# Side-chain changes in a nanobody against a tail assembly chaperone

The target was the tail assembly chaperone protein from unclassified Caudoviricetes.

Target sequence: MIINGKEITAKPIDFNATIELNDLGGDIYSFGTKPLAALRAYLAYCEGVSAEEAGQEIEAHIIGGGGLSDLSTAFMKACDDSAFFKAMITKAKTAEKKQAKNA

Starting nanobody, numbered sequentially along the chain: QVQLQESGGGLVQSGGSLRLSCAASRNISSFNLMGWYRQAPGNQRELVASIFADGLTSYVDSVKGRFTISRDIAENTVYLQMNSLNPEDTAVYYCKGLLYAGGLFFEYWGKGTQVTVSS

Backbone model:
Amino acid sequence: MIINGKEITAKPIDFNATIELNDLGGDIYSFGTKPLAALRAYLAYCEGVSAEEAGQEIEAHIIGGGGLSDLSTAFMKACDDSAFFKAMITKAKTAEKKQAKNA
Amino acid sequence: QVQLQESGGGLVQSGGSLRLSCAASRNISSFNLMGWYRQAPGNQRELVASIFADGLTSYVDSVKGRFTISRDIAENTVYLQMNSLNPEDTAVYYCKGLLYAGGLFFEYWGKGTQVTVSS
């Protein structure tokens, strides 16, 4: 993806990535309600920069006529491809079926 | 269990428009995100557009300016307005919902609706 004229390689999201994203101010478990914080954290994570620097890059990118679709698409694809998220989804399906049976 | 049901697919001429609907059996504002994916024959299912719980939308480059994702919370429905369709948009379109609850992520898919664009 290209953000503020800089080519950035999207990184995969594993368990350790979720810890680093949280430290960067993005709780990826609540990204639906705080998507800008999650996207800023993901950009910072991909570049290896601070959340504040990533935020400045996002701002410059938008002022220059860019949008957030490429960044959010990269984040979404990383979640879709994540073996960690896939495992968590499988675990939730098992728990949901068990709760329905017990109800 | 959450149920997602797509509708609105069909056959349309190139340059035409379609509006897809995804009716949810639960309050759609409770999802972390909802989105549209598509799968053409012989290809992997791919993201098309998404809408976050706070209303932020996202689109892949191939549909920007032509497709619009929206929602009606009162009707528990997510829409995909597809304009300026071309044959490359031909695919089965799927609705996805992602929910975070009880420390877990729950993923729900509809059964899909066929969109066919003739030249």
């Amino acid at each position: 993806m290209i953000i503020n004229g800089k080519e950035i390689t999207a990184k995969p999201i594993d368990f350790n990535a979720t810890i680093e994203l949280n430290d960067l101010g993005g709780d990826i478990y609540s990204f639906g309600t705080k998507p800008l914080a999650a996207l800023r954290a993901y950009l910072a994570y991909c570049e290896g920069v601070s959340a504040e620097e990533a935020g400045q890059e996002i701002e410059a990118h938008i002022i220059g006529g860019g949008g957030l679709s490429d960044l959010s698409t990269a984040f979404m694809k990383a979640c879709d491809d994540s073996a960690f998220f896939k495992a968590m989804i499988t675990k939730a399906k098992t728990a949901e079926k068990k709760q329905a049976k017990n109800a | 269990q959450v149920q997602l049901q797509e509708s609105g697919g069909g056959l349309v001429q190139s340059g035409g428009s379609l509006r897809l609907s995804c009716a949810a059996s639960r309050n759609i504002s409770s999802f972390n995100l909802m989105g549209w994916y598509r799968q053409a024959p012989g290809n992997q299912r791919e993201l098309v557009a998404s809408i976050f719980a706070d209303g932020l939308t996202s689109y892949v480059d191939s549909v920007k300016g032509r497709f619009t994702i929206s929602r009606d919370i009162a009707e528990n429905t997510v829409y995909l307005q597809m304009n300026s369709l071309n044959p490359e948009d031909t695919a089965v379109y799927y609705c996805k919902g992602l929910l975070y609850a009880g420390g877990l992520f729950f993923e729900y898919w509809g059964k899909g609706t066929q969109v066919t664009v003739s030249s």

Nothing here rests on measurement, as every structure and outcome was computed.

## CDR2 and accompanying loop positions

The first candidate had glycine in place of Asp54 in the nanobody's CDR2 and leucine in place of Phe106 in CDR3. It ranked lower than the starting design. Neither molecule could be placed reliably on the target, so contacts offered no explanation.

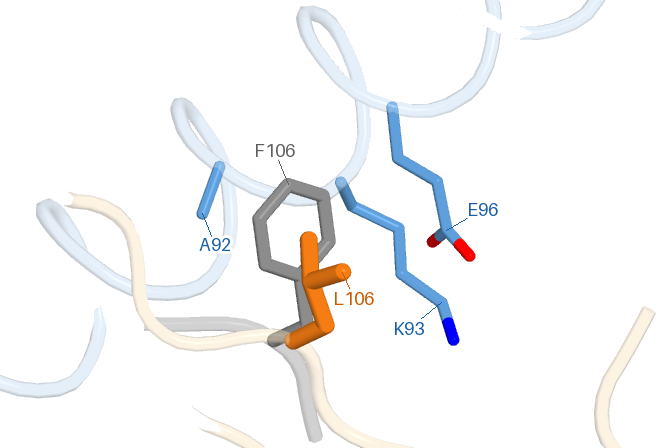
Leucine (orange) in place of Phe106 (gray), with target Ala92, Lys93 and Glu96 (blue). Here and below, any dashes link polar atoms that lie close in one sampled model; the text follows the consensus of the predictions, so the two can differ.

Arginine in place of Ser58, in CDR2, was predicted to impair binding. A small hydroxyl group gave way to a long, charged side chain, but its partners could not be identified.

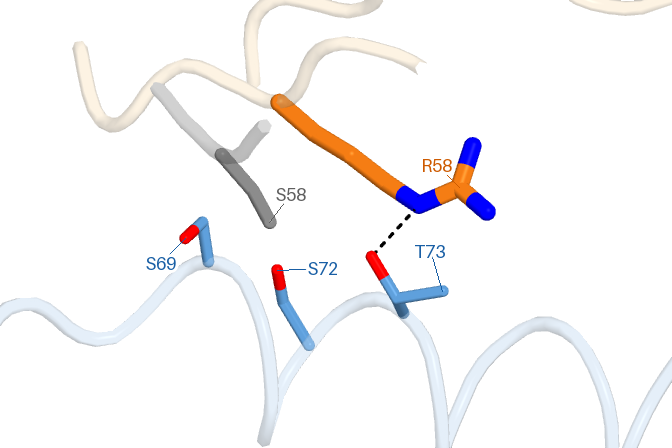
Arginine in place of Ser58, with target Ser69, Ser72 and Thr73.

With glycine in place of Phe52 and histidine in place of Tyr59, both in CDR2, predicted affinity was lower. One aromatic ring was removed and another made smaller, and the pose remained uncertain.

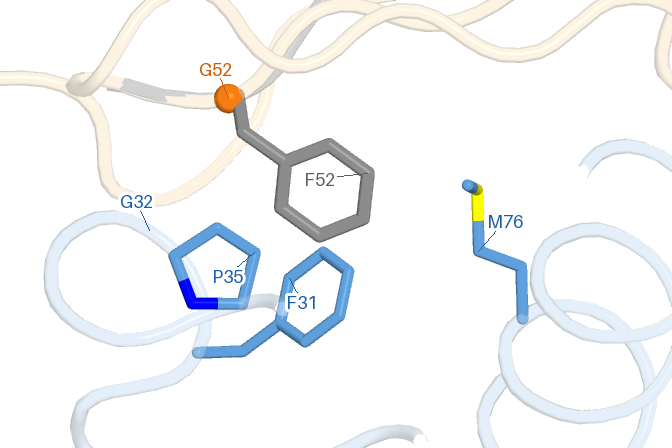
Glycine in place of Phe52, with target Phe31, Gly32, Pro35 and Met76.

Arginine in place of Phe52, as a lone swap, was predicted to weaken binding. It exchanged a rigid hydrophobic ring for a flexible cation, again without a dependable pose.

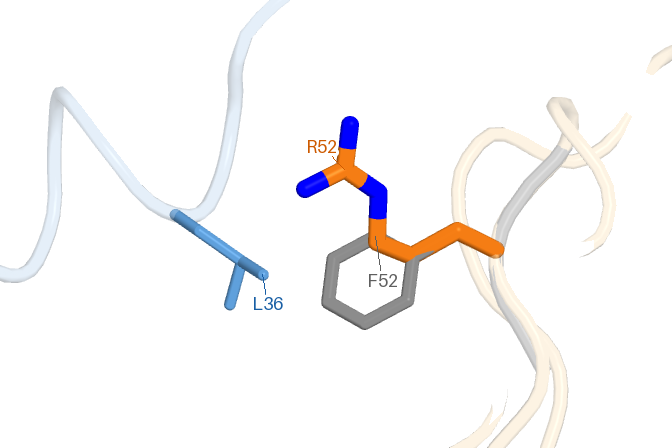
Arginine in place of Phe52, with the old binder overlaid on the new pose and target Leu36 drawn.

Histidine in place of Phe52 also ranked lower. Its contacts were unresolved, but the result suggested that a smaller, more polar ring could not stand in for phenylalanine.

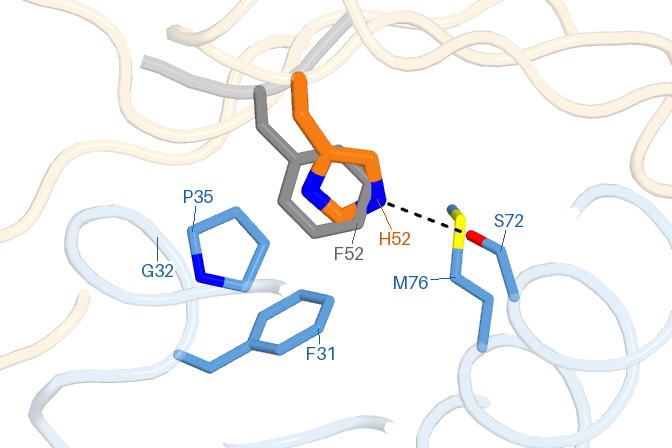
Histidine in place of Phe52, with target Phe31, Pro35, Ser72 and Met76.

A candidate with isoleucine in place of Phe52 and aspartate in place of CDR3's Tyr108 was predicted to bind worse. Isoleucine preserved hydrophobicity, but with paired swaps and no settled pose, its own effect was unknown.

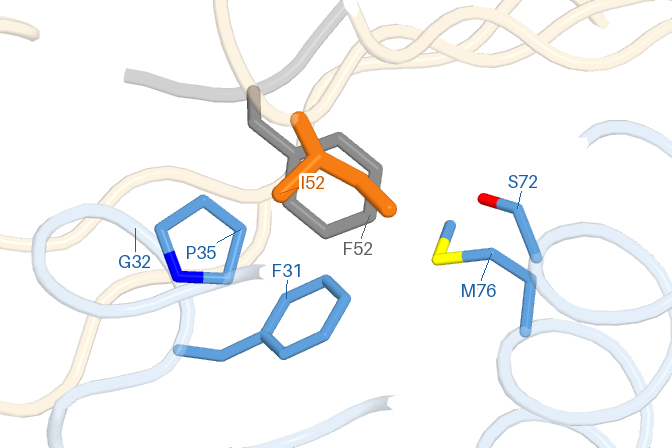
Isoleucine in place of Phe52, with target Phe31, Pro35, Ser72 and Met76.

Asparagine in place of Phe52 lowered predicted affinity. The loss of nonpolar surface was a plausible cause, although no trustworthy pose supported it.

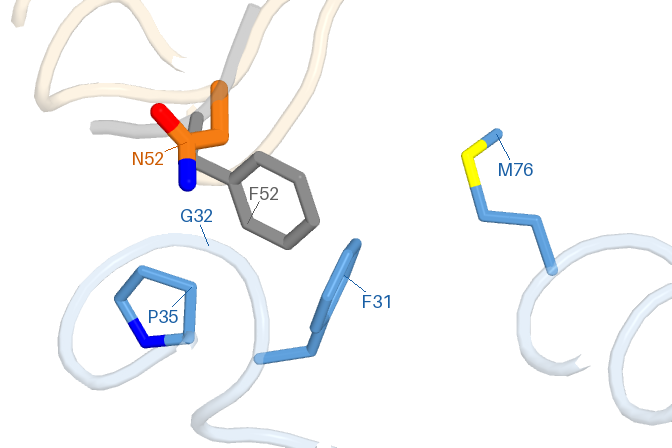
Asparagine in place of Phe52, with target Phe31, Gly32, Pro35 and Met76.

Leucine in place of Ser58, together with valine in place of Phe105 in CDR3, was predicted to impair binding. Hydrophobic bulk rose in one loop and fell in the other, while the interface stayed undefined.

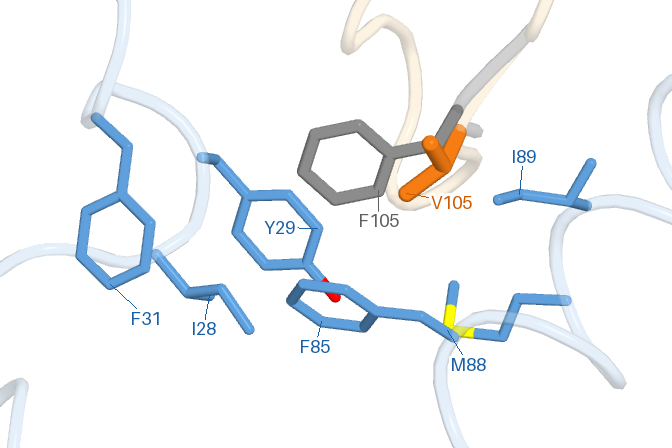
Valine in place of Phe105, with target Ile28, Tyr29, Phe85 and Met88.

Glutamine in place of Phe52 ranked lower, likewise without a reliable placement. The longer amide apparently could not replace the ring either.

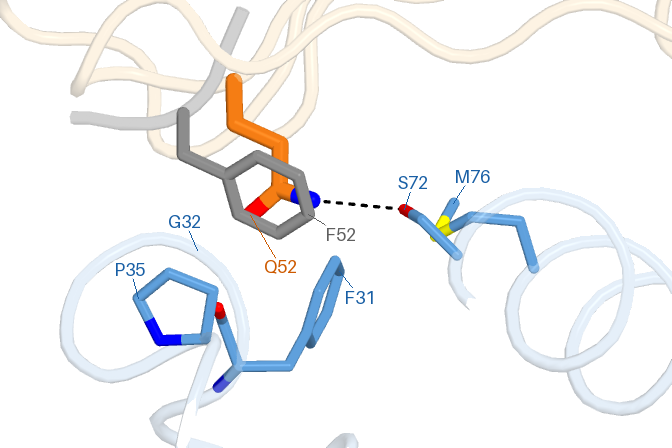
Glutamine in place of Phe52, with target Phe31, Pro35, Ser72 and Met76.

Lysine in place of Leu33, in CDR1, and serine in place of Asp54 were jointly predicted to weaken binding. The pose was too uncertain to implicate either swap, and the starting design remained the running best.

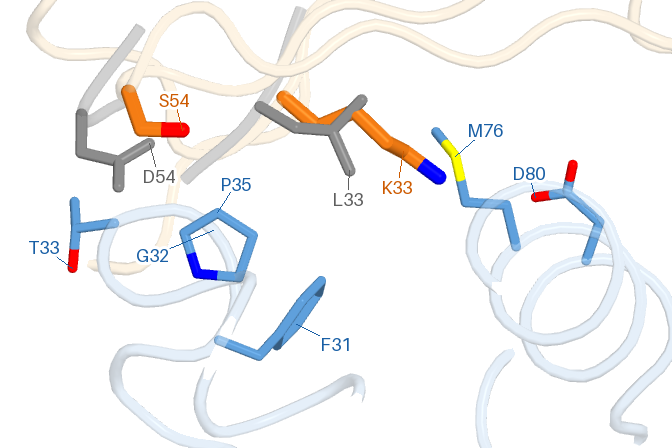
Serine in place of Asp54 and lysine in place of Leu33, with target Phe31, Gly32, Met76 and Asp80.

## The target loop from Tyr29 to Thr33

Asparagine in place of Tyr100, in CDR3, was predicted to improve binding, and this candidate became the running best. The nanobody now had a credible pose, in which Asn100 lay against target Tyr29 and hydrogen-bonded to its backbone. A compact amide may have reached that backbone more easily than tyrosine, whose earlier contacts were unknown.

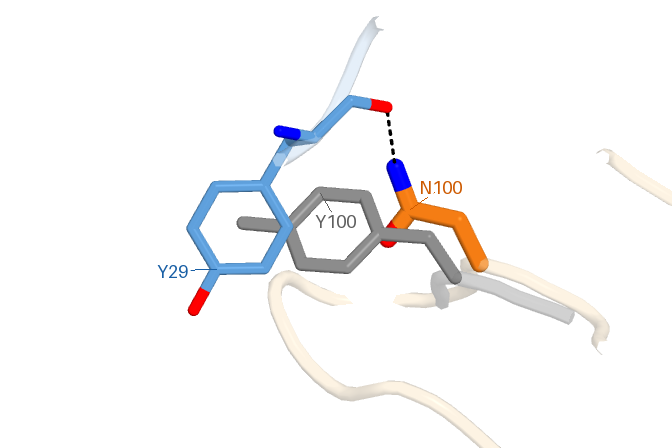
Asparagine in place of Tyr100, with target Tyr29.

On that background, glutamine in place of CDR1's Asn32 and tryptophan in place of Phe52 raised predicted affinity, and both were retained. Asn32 had hydrogen-bonded to the backbone of target Tyr29 and touched Gly32. The longer Gln32 bonded instead to the backbone of target Phe31 and Gly32, resting along Ser30 to Gly32.

Phe52 had contacted target Phe31, Pro35 and Met76. Trp52 kept these partners and reached Gly32, Leu39, Ser72 and Phe75, suggesting that the larger indole filled a mostly hydrophobic patch more completely. Binder Leu47 also met target Met76, and binder Asp54 met target Thr33. Neither swap was tested alone, so the gain belonged to the pair.

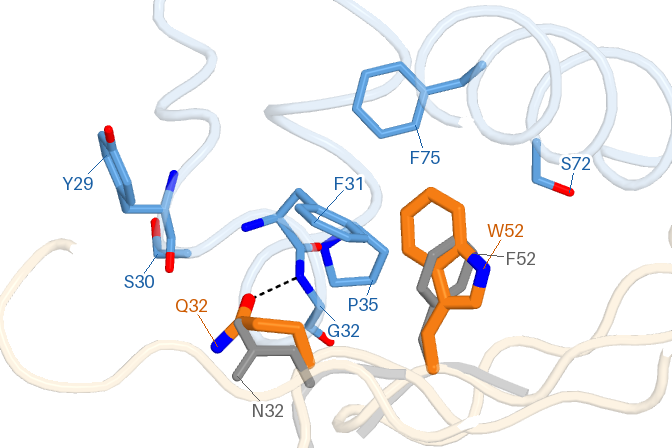
Tryptophan in place of Phe52 and glutamine in place of Asn32, with target Tyr29 to Gly32, Pro35, Ser72 and Phe75.

Threonine in place of Gly103, in CDR3, ranked higher and was carried forward. The glycine had only grazed target Tyr29 and Met88, whereas Thr103 hydrogen-bonded to Tyr29 through its own backbone. Neighbouring Leu104 gained contact with target Lys91. Because the new bond came from the main chain, threonine may have acted by restricting the loop's shape.

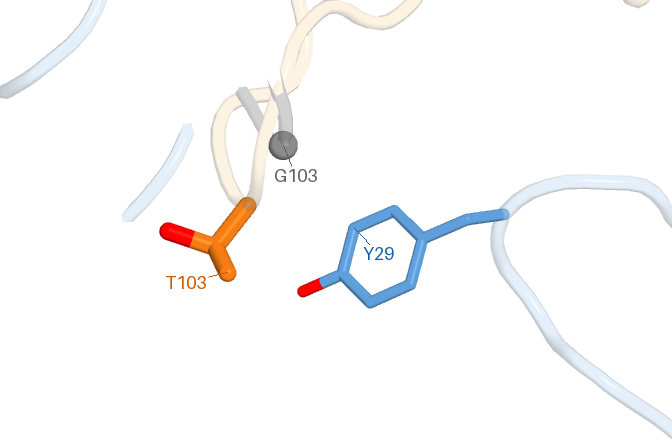
Threonine in place of Gly103, with target Tyr29.

Serine in place of Asp54, now paired with tyrosine in place of Phe106, was predicted to strengthen binding, and both entered the running best. Ser54 preserved the aspartate's main-chain hydrogen bond with target Gly32 and its contact with Pro35. It no longer touched Thr33 but added a side-chain bond to the Gly32 backbone, which a hydroxyl can donate and a carboxylate cannot. Tyr106 lay against target Ala92 and Glu96, as phenylalanine had.

The gain came although binder Ala53 lost contact with target Thr33 and binder Ser58 lost its hydrogen bonds to target Ser69 and Ser72. Since serine at 54 had earlier ranked lower alongside Lys33, any benefit from it remained an inference.

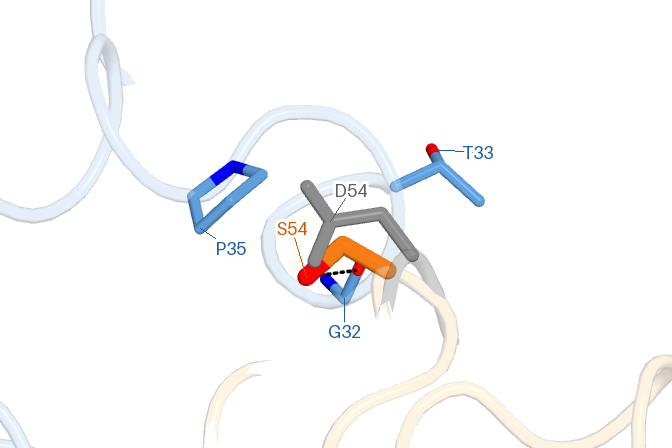
Serine in place of Asp54, with target Gly32, Thr33 and Pro35.

With phenylalanine in place of Trp52 and serine in place of adjacent Ala53, the nanobody was predicted to bind worse than the running best. The smaller ring retained target Gly32, Pro35 and Met76 but gave up Phe31, Leu39, Ser72 and Phe75. Ser53 kept the main-chain bond with target Gly32 without alanine's packing there. The side chains of binder Ser54 and Asn100 also lost their bonds to the target backbone. Tryptophan may therefore have helped seat the wider interface, though Ser53 could have contributed to the loss.

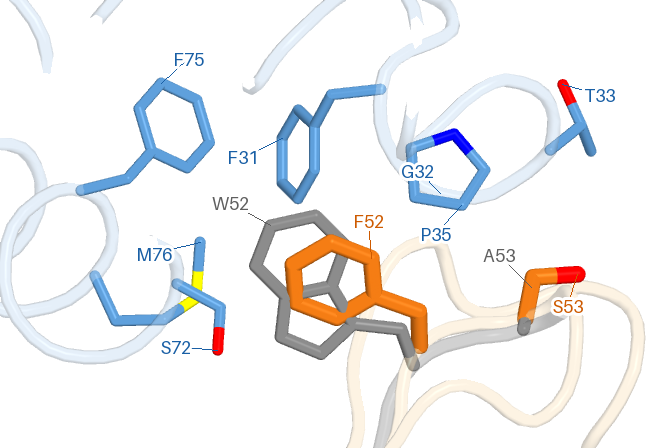
Phenylalanine in place of Trp52 and serine in place of Ala53, with target Phe31, Gly32, Pro35, Phe75 and Met76.

## The helical surface at Met76 and Ile89

Alanine in place of Ser50, in CDR2, combined with arginine in place of Asn100, ranked lower and was not kept. Ala50 settled against target Met76, which serine had scarcely reached, and Arg100 reproduced asparagine's contacts with target Tyr29. Binder Ser58 regained its bond to target Ser72. However, binder Gln32, Leu104 and Phe105 lost contact with target Ser30, Ala92 and Ile28, respectively. The local contacts did not explain the outcome, which may have reflected this loosening elsewhere.

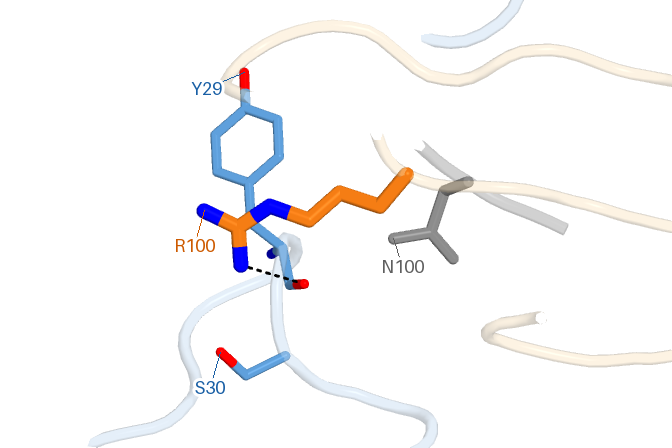
Arginine in place of Asn100, with target Tyr29 and Ser30.

Threonine in place of Ser50 and lysine in place of CDR3's Glu107 were predicted to impair binding severely. Thr50 made no persistent target contact, while Lys107 touched target Ile89 as glutamate had. Binder Gln32 gained a bond to the backbone of target Tyr29, but binder Leu104 lost its packing against target Lys91 and Ala92. Reversing a charge near this lysine-bearing helix may have displaced CDR3, although that effect was not separated from the threonine's.

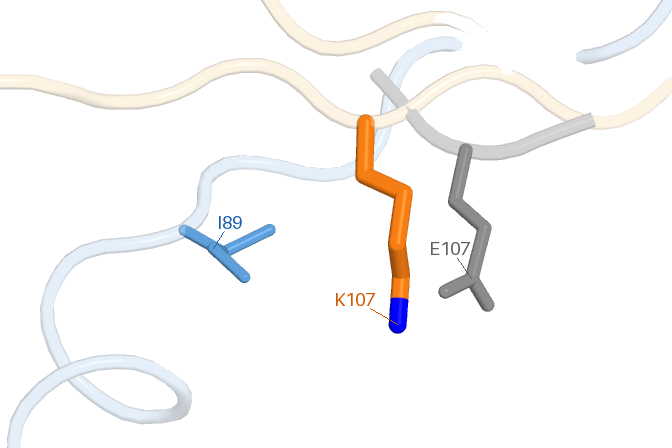
Lysine in place of Glu107, with target Ile89.

## The interface as a whole

The best design overall carried Gln32, Trp52, Ser54, Asn100, Thr103 and Tyr106. It ranked far higher than the start, and its interface was predicted with confidence.

Final sequence: QVQLQESGGGLVQSGGSLRLSCAASRNISSFQLMGWYRQAPGNQRELVASIWASGLTSYVDSVKGRFTISRDIAENTVYLQMNSLNPEDTAVYYCKGLLNAGTLFYEYWGKGTQVTVSS

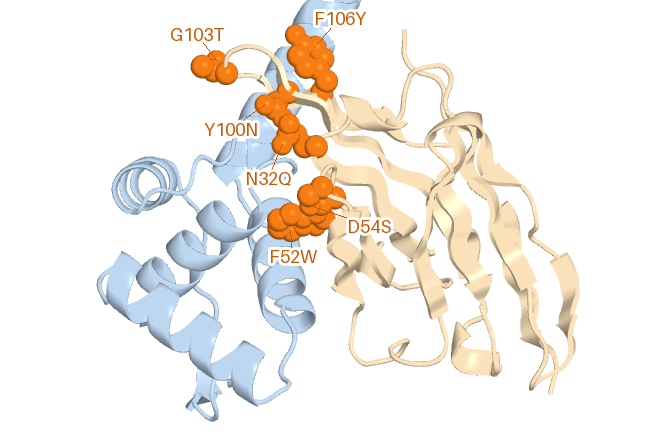
The final complex, with the target pale blue, the binder pale orange and side chains differing from the start as orange spheres.

The predictions favored a large aromatic side chain at binder position 52, spanning target Phe31, Pro35, Leu39, Phe75 and Met76. Along the target's Tyr29 to Gly32 loop, they favored neutral hydrogen-bonding residues: glutamine at 32, serine at 54, asparagine at 100 and threonine at 103. Only the last two were supported by single swaps.

Unchanged positions completed the modelled interface. Binder Leu33 and Leu98 covered target Phe31, while Leu104 and Phe105 supplied hydrophobic bulk around target Met88. Binder Tyr37 hydrogen-bonded to target Asp80, binder Lys96 and Lys64 formed salt bridges with target Asp80 and Asp70, respectively, and binder Tyr108 joined the new Tyr106 against target Glu96.

The predictions disfavored small, polar or charged replacements for the ring at binder position 52, and arginine at 58. They also argued against combining alanine at 50 with arginine at 100 and, most strongly, threonine at 50 with lysine at 107.